Designing a nanobody against YlbF

The target was the cell fate regulator YlbF from Anaerobranca, a member of the YheA/YmcA/DUF963 family. The site was a largely helical surface mixing hydrophobic, polar and charged side chains.

Target sequence, possibly one domain of the protein: MNIYDKAYELAKSLKELPEYKEYQRLAEIIKKDSNTLEILLDFRKKNYEIQKMQLAGKTVDPKKIEEGKKLYEIIKLNKYANDFLAMEYRLGKIILDLQRILGESIKMEFPVEDITH

Starting binder, a 118-residue nanobody (VHH): QVQLQESGGGLVQAGGSLRLSCAASGTIDSINTMGWYRQAPGKERELVAGIFRDGSTKYADSVKSRFTISRDNAKNTVYLQMNSLKPEDTAVYYCAALLMRYFSELYWGQGTQVTVSS

A model of the two together, with the target as the first chain:
């Protein structure tokens, strides 16, 4: 049994996920609606900028987070955008769970002495 | 909602060690990242160490090789083992969690003081 054959089987299974198929279908629908696409891209940009600041340890103005949450509520009124974001979240969680499973499977720690003594 | 409880801070002499703990409770299934930040007097809060859901880690250059972040998933607890402590490590250490959600707030613990004496 080849480990890479198993990896390709997993990749094939990922492509067959209903979440992935729906994600792709919704993306094509949204691309044809320029108003929905523009709002969704603005939403994603704003979320990215906030996460970038948070991971750098910087204080984010709570009003910016609240504005993003309000924008999210507006986007959820659009069925295609809401369903797209739901699929994106579910796919993201699946990918992170797979990464966790693989990362916990073997431990590649090489003990070294602290040479700064 | 996520709640973070820190413990393990204190006073230690230079060269010593401390182990910080941060227990998470509440809606923990959506936590993407947990980590430790610190803030020395008059300085901005800075990332010390983070651990991602996949087990990968990130360290500030100033603590690399001396500090180790680890996680016990069964206890939903993240640890910071701090070895070879220096006076410049003196700060309030904060546990933080970021949820896998759009426009999520960064959740903070109350902080624990670490003081390293010469």
């Amino acid at each position: 049994m080849n480990i890479y054959d198993k990896a390709y089987e997993l990749a094939k299974s990922l492509k067959e996920l209903p979440e992935y198929k729906e994600y792709q279908r919704l993306a094509e629908i949204i691309k044809k609606d320029s108003n929905t696409l523009e709002i969704l891209l603005d939403f994603r940009k704003k979320n990215y900028e906030i996460q970038k600041m948070q991971l750098a340890g910087k204080t984010v103005d709570p009003k910016k987070i609240e504005e993003g949450k309000k924008l999210y509520e507006i986007i959820k009124l659009n069925k295609y955008a809401n369903d797209f974001l739901a699929m994106e979240y579910r796919l993201g969680k699946i990918i992170l769970d797979l990464q966790r499973i693989l990362g916990e499977s073997i431990k590649m720690e090489f003990p070294v002495e602290d040479i700064t003594h | 909602q996520v709640q973070l409880q820190e413990s393990g801070g204190g006073l230690v002499q230079a060269g010593g060690s401390l182990r910080l703990s941060c227990a998470a409770s509440g809606t923990i299934d959506s936590i993407n990242t947990m980590g430790w930040y610190r803030q020395a007097p008059g300085k901005e809060r800075e990332l010390v160490a983070g651990i991602f859901r996949d087990g990968s880690t990130k360290y500030a250059d100033s603590v690399k090789s001396r500090f180790t972040i680890s996680r016990d998933n069964a206890k939903n607890t993240v640890y910071l083992q701090m070895n070879s402590l220096k006076p410049e490590d003196t700060a309030v250490y904060y546990c933080a969690a970021l949820l896998m959600r759009y426009f999520s707030e960064l959740y903070w613990g109350q902080g624990t003081q670490v003081t390293v004496s010469s």

All structures and outcomes here were predicted, and none was measured. Numbering runs sequentially along each chain rather than following an antibody scheme. Each mutant was made from, and compared with, the best design so far, called the parent. The starting design had no reliable pose on the target.

1. M to Q at position 100, in CDR3, left computed binding about level, and the parent was kept. A polar amide replaced a hydrophobic side chain, but neither design could be placed reliably enough to compare contacts.

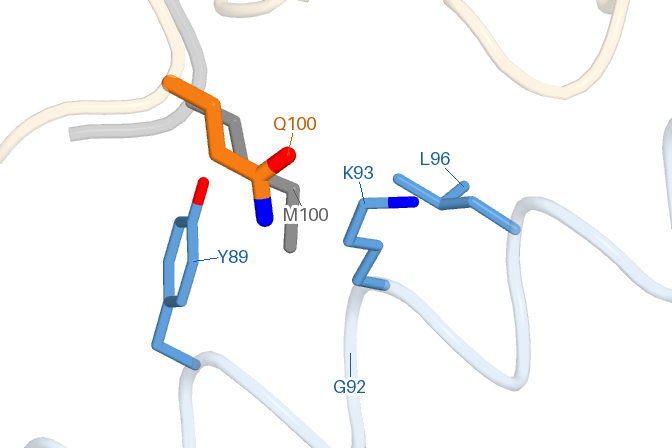
M to Q at position 100, with the old side chain gray, the new one orange, and target Y89, G92, K93 and L96 blue. Each close-up shows one of several predicted models, with close polar atoms joined by dashes; the description keeps to bonds found in a majority of the models.

2. With F to V at position 103, in CDR3, computed binding went down, so phenylalanine stayed. Losing the large ring may have cost packing surface, though the pose remained too uncertain to tell.

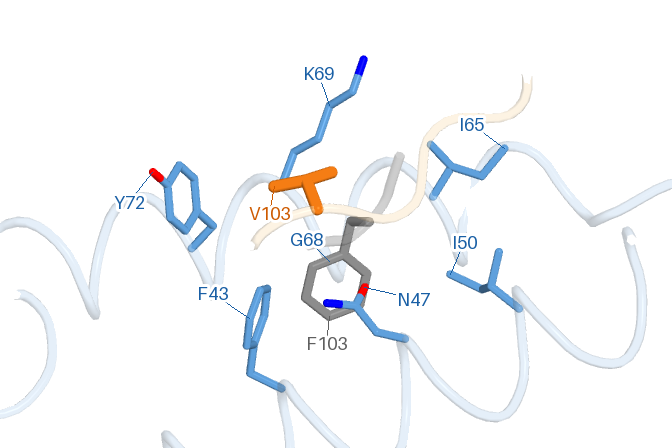
F to V at position 103, with target residues including F43, N47, I50 and Y72.

3. Pairing D to Y at position 54 (CDR2) with S to N at position 104 (CDR3) sent computed binding down, and both were dropped. There was no trustworthy pose to explain the loss, and neither mutation could be singled out.

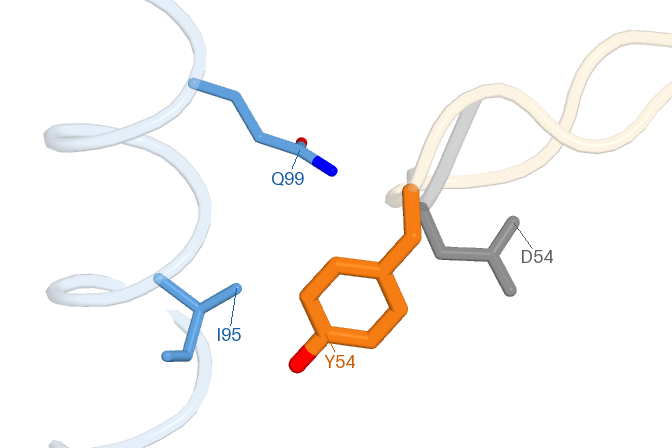
D to Y at position 54, with target I95 and Q99 and the old binder laid onto the new pose.

4. T to Y at position 33, in CDR1, brought computed binding up, and this mutant became the parent. A well-defined pose emerged, with the tyrosine resting against target L55. A broad ring probably covered that leucine better than a short threonine could, helping to settle the binder.

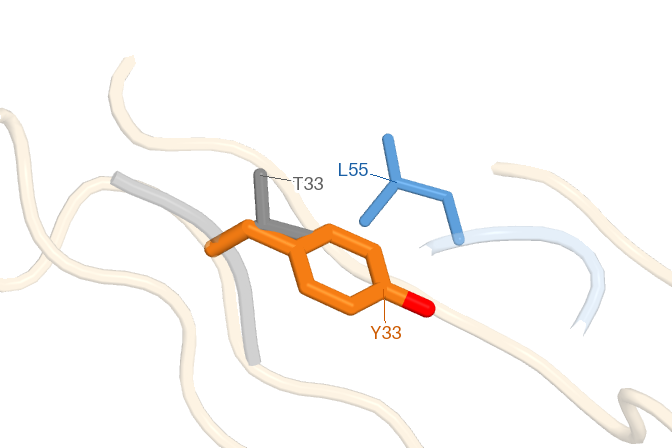
T to Y at position 33, with target L55 and the old binder superimposed on the new pose.

5. After S to P at position 104, computed binding went down, and serine was retained. Its backbone had hydrogen-bonded to target Q54, whereas proline lay against target N47 and I50. The pose moved, and despite some new contacts, binder M100 left target Y89 and G92 while binder Y102 lost its hydrogen bond to target E88. Proline, which is rigid and lacks a backbone NH, probably reshaped the loop.

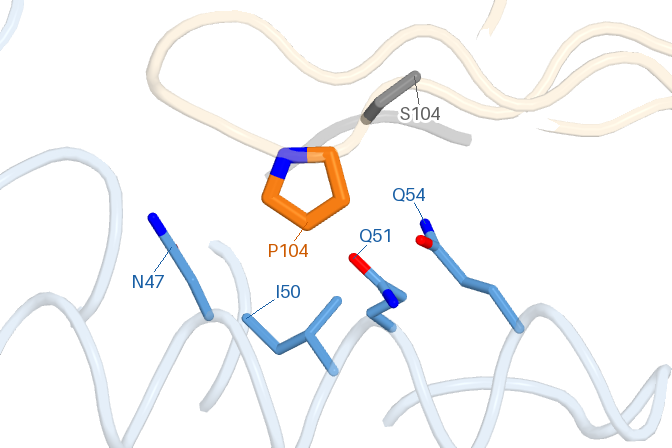
S to P at position 104, with target N47, I50, Q51 and Q54.

6. The next mutant carried M to F at position 100; computed binding went up, making it the parent. Methionine had contacted target Y89 and G92, and phenylalanine extended this to K93 and L96. A glycine leaves a shallow hollow on a helix, which the flat ring plausibly filled better.

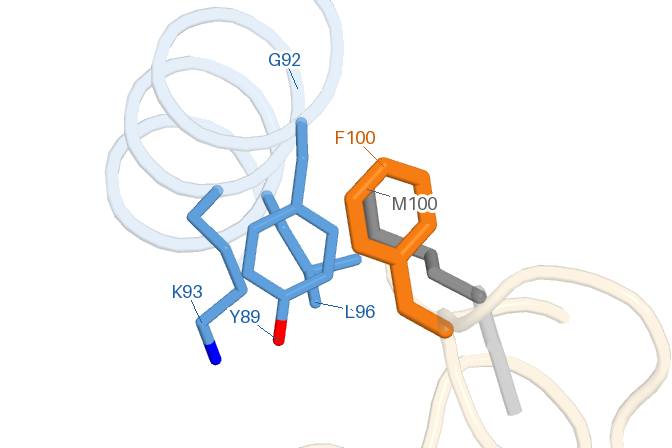
M to F at position 100, with target Y89, G92, K93 and L96.

7. D to E at position 54 made little difference to computed binding and was not adopted. Aspartate had only grazed target Q99, while the longer glutamate packed against it. That added contact with a flexible polar residue was apparently worth little.

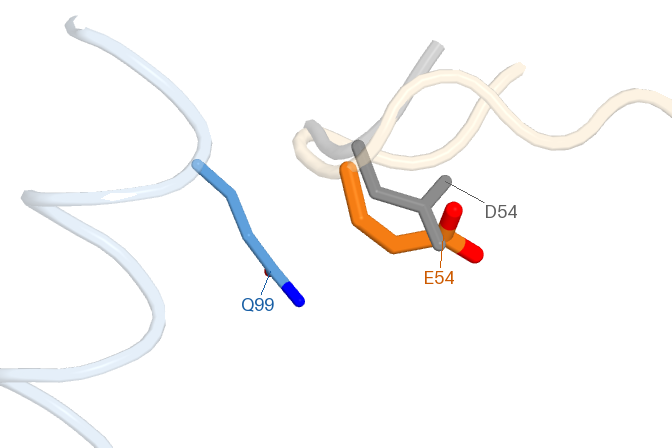
D to E at position 54, with target Q99.

8. Together, S to Y at position 30, Y to W at position 33 and Y to F at position 102 took computed binding down, and none was kept. In CDR1, Y30 turned faint contacts with target K93 and L96 into packing and hydrogen-bonded to target D97 and R100, while W33 still met target L55. In CDR3, F102 stayed against target F43, Y72 and L85 but lacked the hydroxyl that had bonded to E88. That loss may have outweighed the gains, although the bulkier CDR1 residues could also have been responsible.

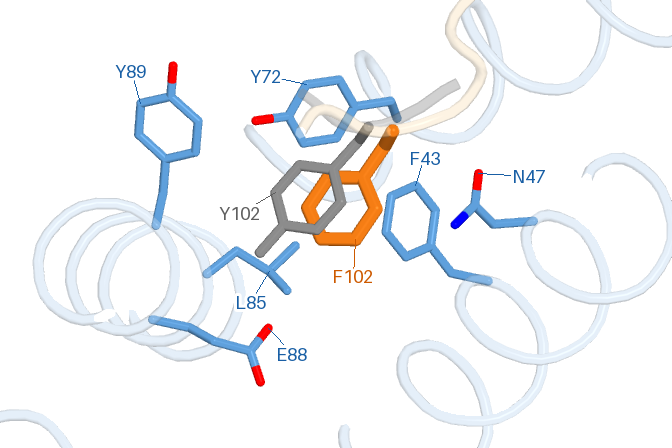
Y to F at position 102, with target residues including F43, Y72, L85 and E88.

9. With I to N at position 31, F to R at position 52 and S to T at position 104, computed binding went down sharply, and the parent stood. Previously, I31 had brushed target L96, F52 had leaned on target L55, and the S104 backbone had bonded to target Q54. The mutant had no dependable pose. Making hydrophobic positions polar or adding a branched side chain in CDR3 might have unsettled it.

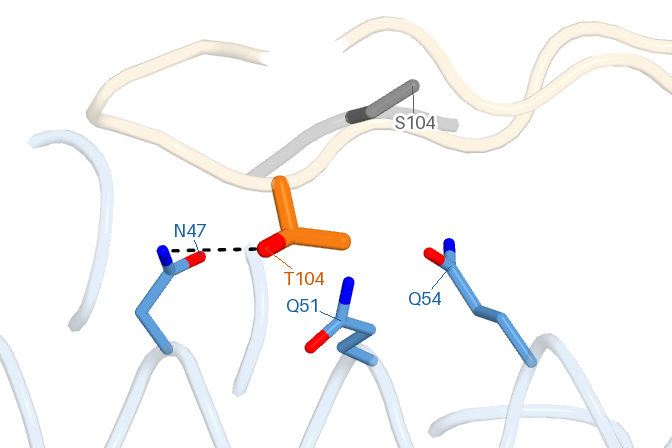
S to T at position 104, with target N47, Q51 and Q54.

10. Y to E at position 33 drove computed binding far down, so tyrosine remained. Its ring had covered target L55, and with glutamate the binder could no longer be placed with confidence. Threonine had not given a firm pose either, suggesting that this leucine needed a large, mostly nonpolar partner.

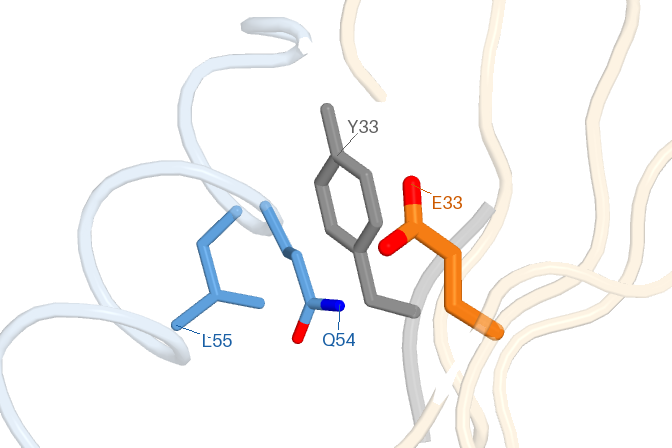
Y to E at position 33, with target Q54 and L55.

11. Following R to V at position 53, in CDR2, computed binding went up, giving a new parent. Arginine had contacted target L96 but held its positive charge near target R100. Valine packed against both, although binder Y37 lost its packing with target L55. Relief of charge repulsion was the likely benefit.

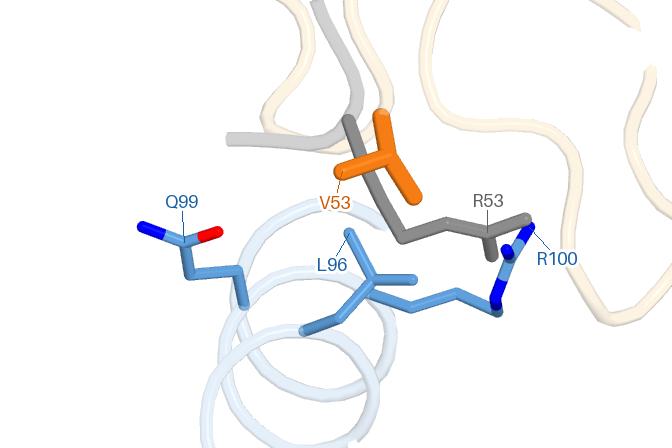
R to V at position 53, with target L96, Q99 and R100.

12. R to E at position 101, in CDR3, scarcely moved computed binding, and the parent was unchanged. Arginine had skimmed target N47 and Y89, and glutamate skimmed only N47. Elsewhere, binder Y37 and V53 picked up target L55 and Q99, respectively. Such marginal contact at position 101 may explain why reversing the charge was tolerated.

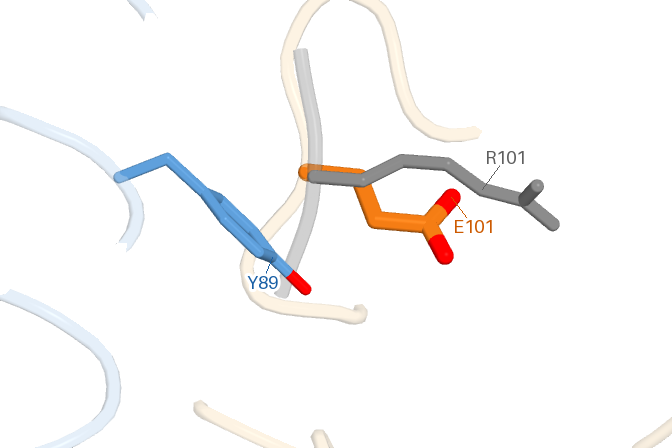
R to E at position 101, with target Y89.

13. For F to W at position 100, computed binding went down, and phenylalanine was kept. Tryptophan retained target Y89, G92 and K93 and hydrogen-bonded to the Y89 backbone, but it lost L96. New packing by binder Y37 and D54 did not compensate. Methionine had also missed target L96, so reaching it may have been phenylalanine's advantage.

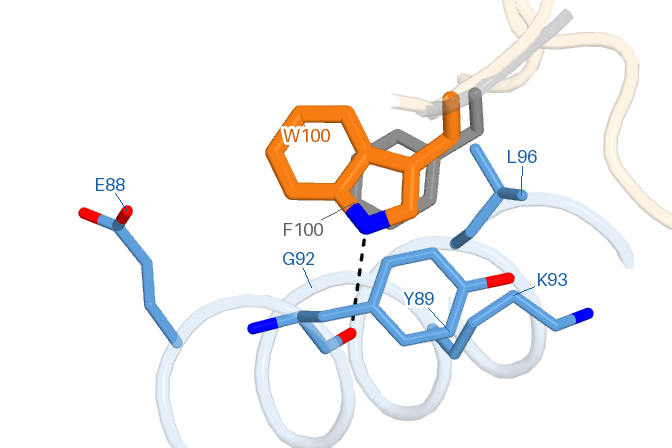
F to W at position 100, with target E88, Y89, G92, K93 and L96.

14. Combining D to G at position 54 with L to M at position 106 moved computed binding up, and both were carried forward. Glycine, like aspartate, only brushed target Q99 and G103. In CDR3, methionine packed against target Q54, which leucine had hardly reached. In the binder framework, Y37 regained target L55 and R45 hydrogen-bonded to the backbone of target G57. Closer seating along this stretch may have helped, but the two mutations were not tested separately.

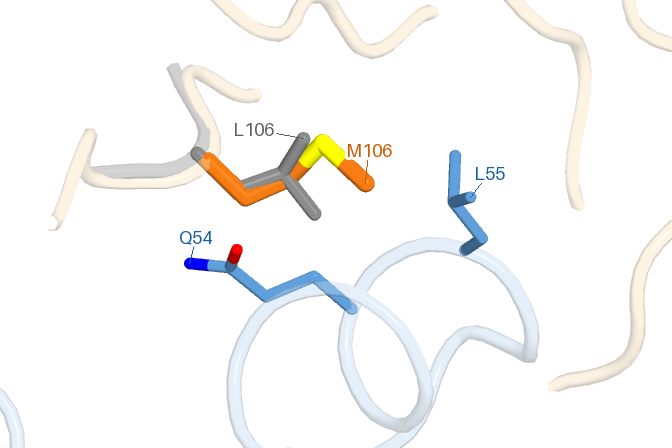
L to M at position 106, with target Q54 and L55.

15. S to V at position 56, in CDR2, held computed binding about steady and was set aside. Neither residue made lasting contact with the target, which probably explains the result. Binder L98 merely traded target Q54 for Q51.

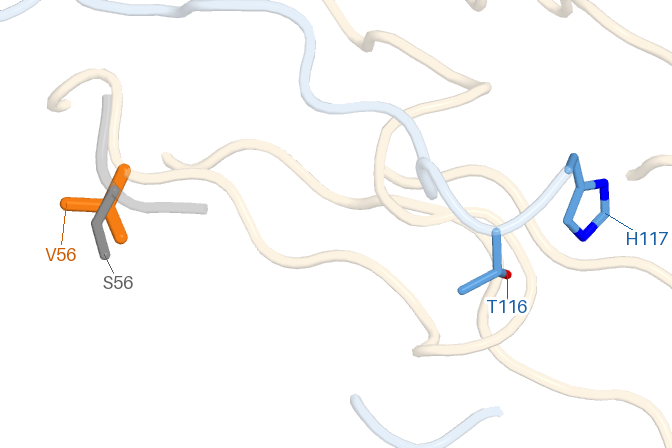
S to V at position 56, with target T116 and H117.

16. After G to K at position 54, computed binding was much the same, and glycine stayed. Lysine packed against target Q99, which glycine had only grazed. Binder V53 also reached Q99, and the backbone of binder I31 bonded to target R100. As with glutamate here, extra contacts brought no clear benefit.

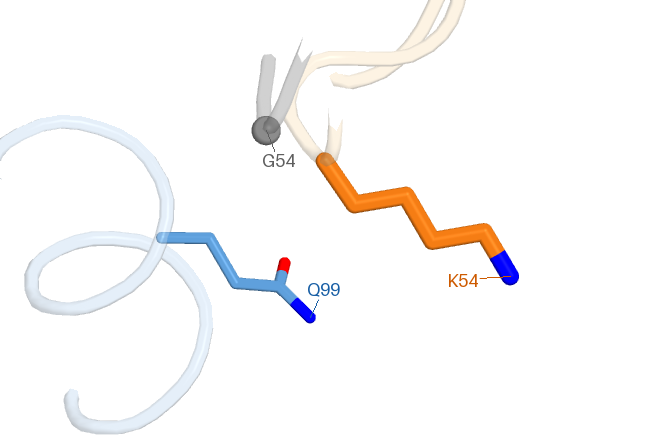
G to K at position 54, with target Q99.

17. I to T at position 28, N to Q at position 32 and R to E at position 101 jointly sent computed binding up, and the mutant became the parent. In CDR1, T28 lightly touched target R100 where isoleucine had made no stable contact, and Q32 exchanged packing with target L96 for glancing contacts with Q51 and L96. E101 grazed target N47 instead of Y89. Binder L98 moved from target Q54 to Q51, binder F52 left target L55, and binder E105 lost its salt bridge to target K69. These contacts did not explain the gain. The mutation at 101 had been neutral alone in an earlier parent, hinting at CDR1 or a combined effect.

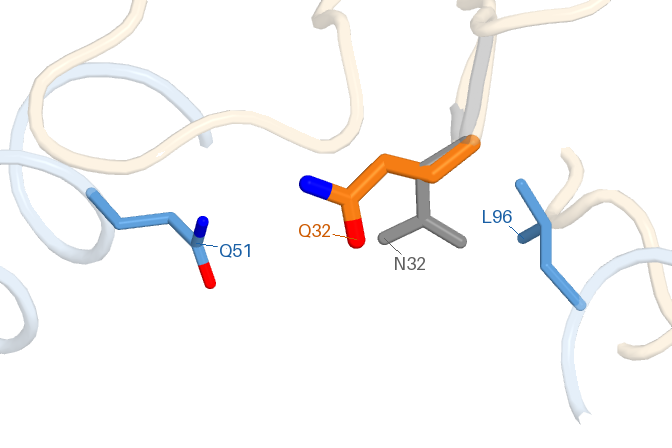
N to Q at position 32, with target Q51 and L96.

18. T to I at position 57, in CDR2, left computed binding essentially flat and was not retained. Neither side chain engaged the target consistently, suggesting a peripheral position. Binder F52 returned to target L55 without evident benefit.

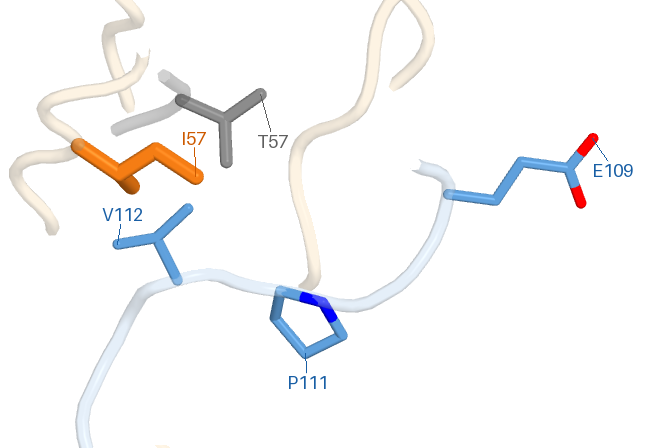
T to I at position 57, with target E109, P111 and V112.

The best design was mutant 17, with a confidently predicted interface and computed binding far above the start. It carried the new residues T28, Q32, Y33, V53, G54, F100, E101 and M106.

Final sequence: QVQLQESGGGLVQAGGSLRLSCAASGTTDSIQYMGWYRQAPGKERELVAGIFVGGSTKYADSVKSRFTISRDNAKNTVYLQMNSLKPEDTAVYYCAALLFEYFSEMYWGQGTQVTVSS

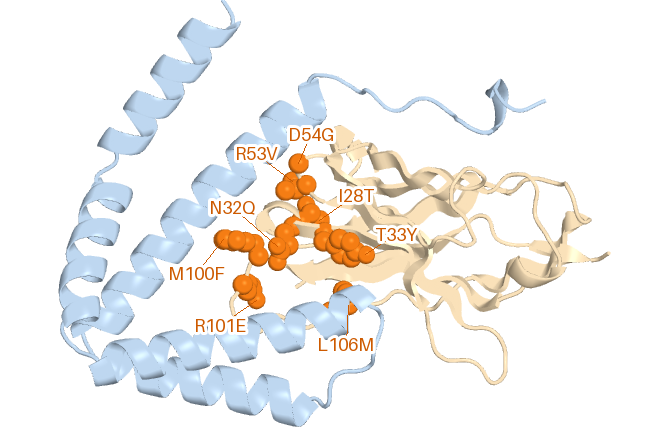
The final complex, with the target pale blue, the binder pale orange and side chains that differ from the start as orange spheres.

The predictions favored an interface built around aromatic residues in CDR3. Phenylalanine was the best residue tried at binder position 100, spanning target Y89, G92, K93 and L96. Binder Y102 combined packing against target F43, Y72 and L85 with a hydrogen bond to E88, while binder F103 lay against target F43, K46, N47, I50 and G68. Beyond CDR3, the predictions favored tyrosine at 33 over target L55 and an uncharged, hydrophobic valine at 53 beside target L96 and R100.

In support, binder S104 offered a backbone hydrogen bond and M106 a packing surface to target Q54. Framework residues Y37 and R45 bonded to the backbone of target L55 and G57, and framework N73 to target E104. Binder positions 54, 56, 57 and 101 tolerated the single mutations tried.

For computed binding, the things to avoid were an acidic residue at 33, arginine at 53, tryptophan at 100, a small side chain at 103 and proline at 104. Removing the hydroxyl at 102 was also suspect, though it was tested only alongside other mutations.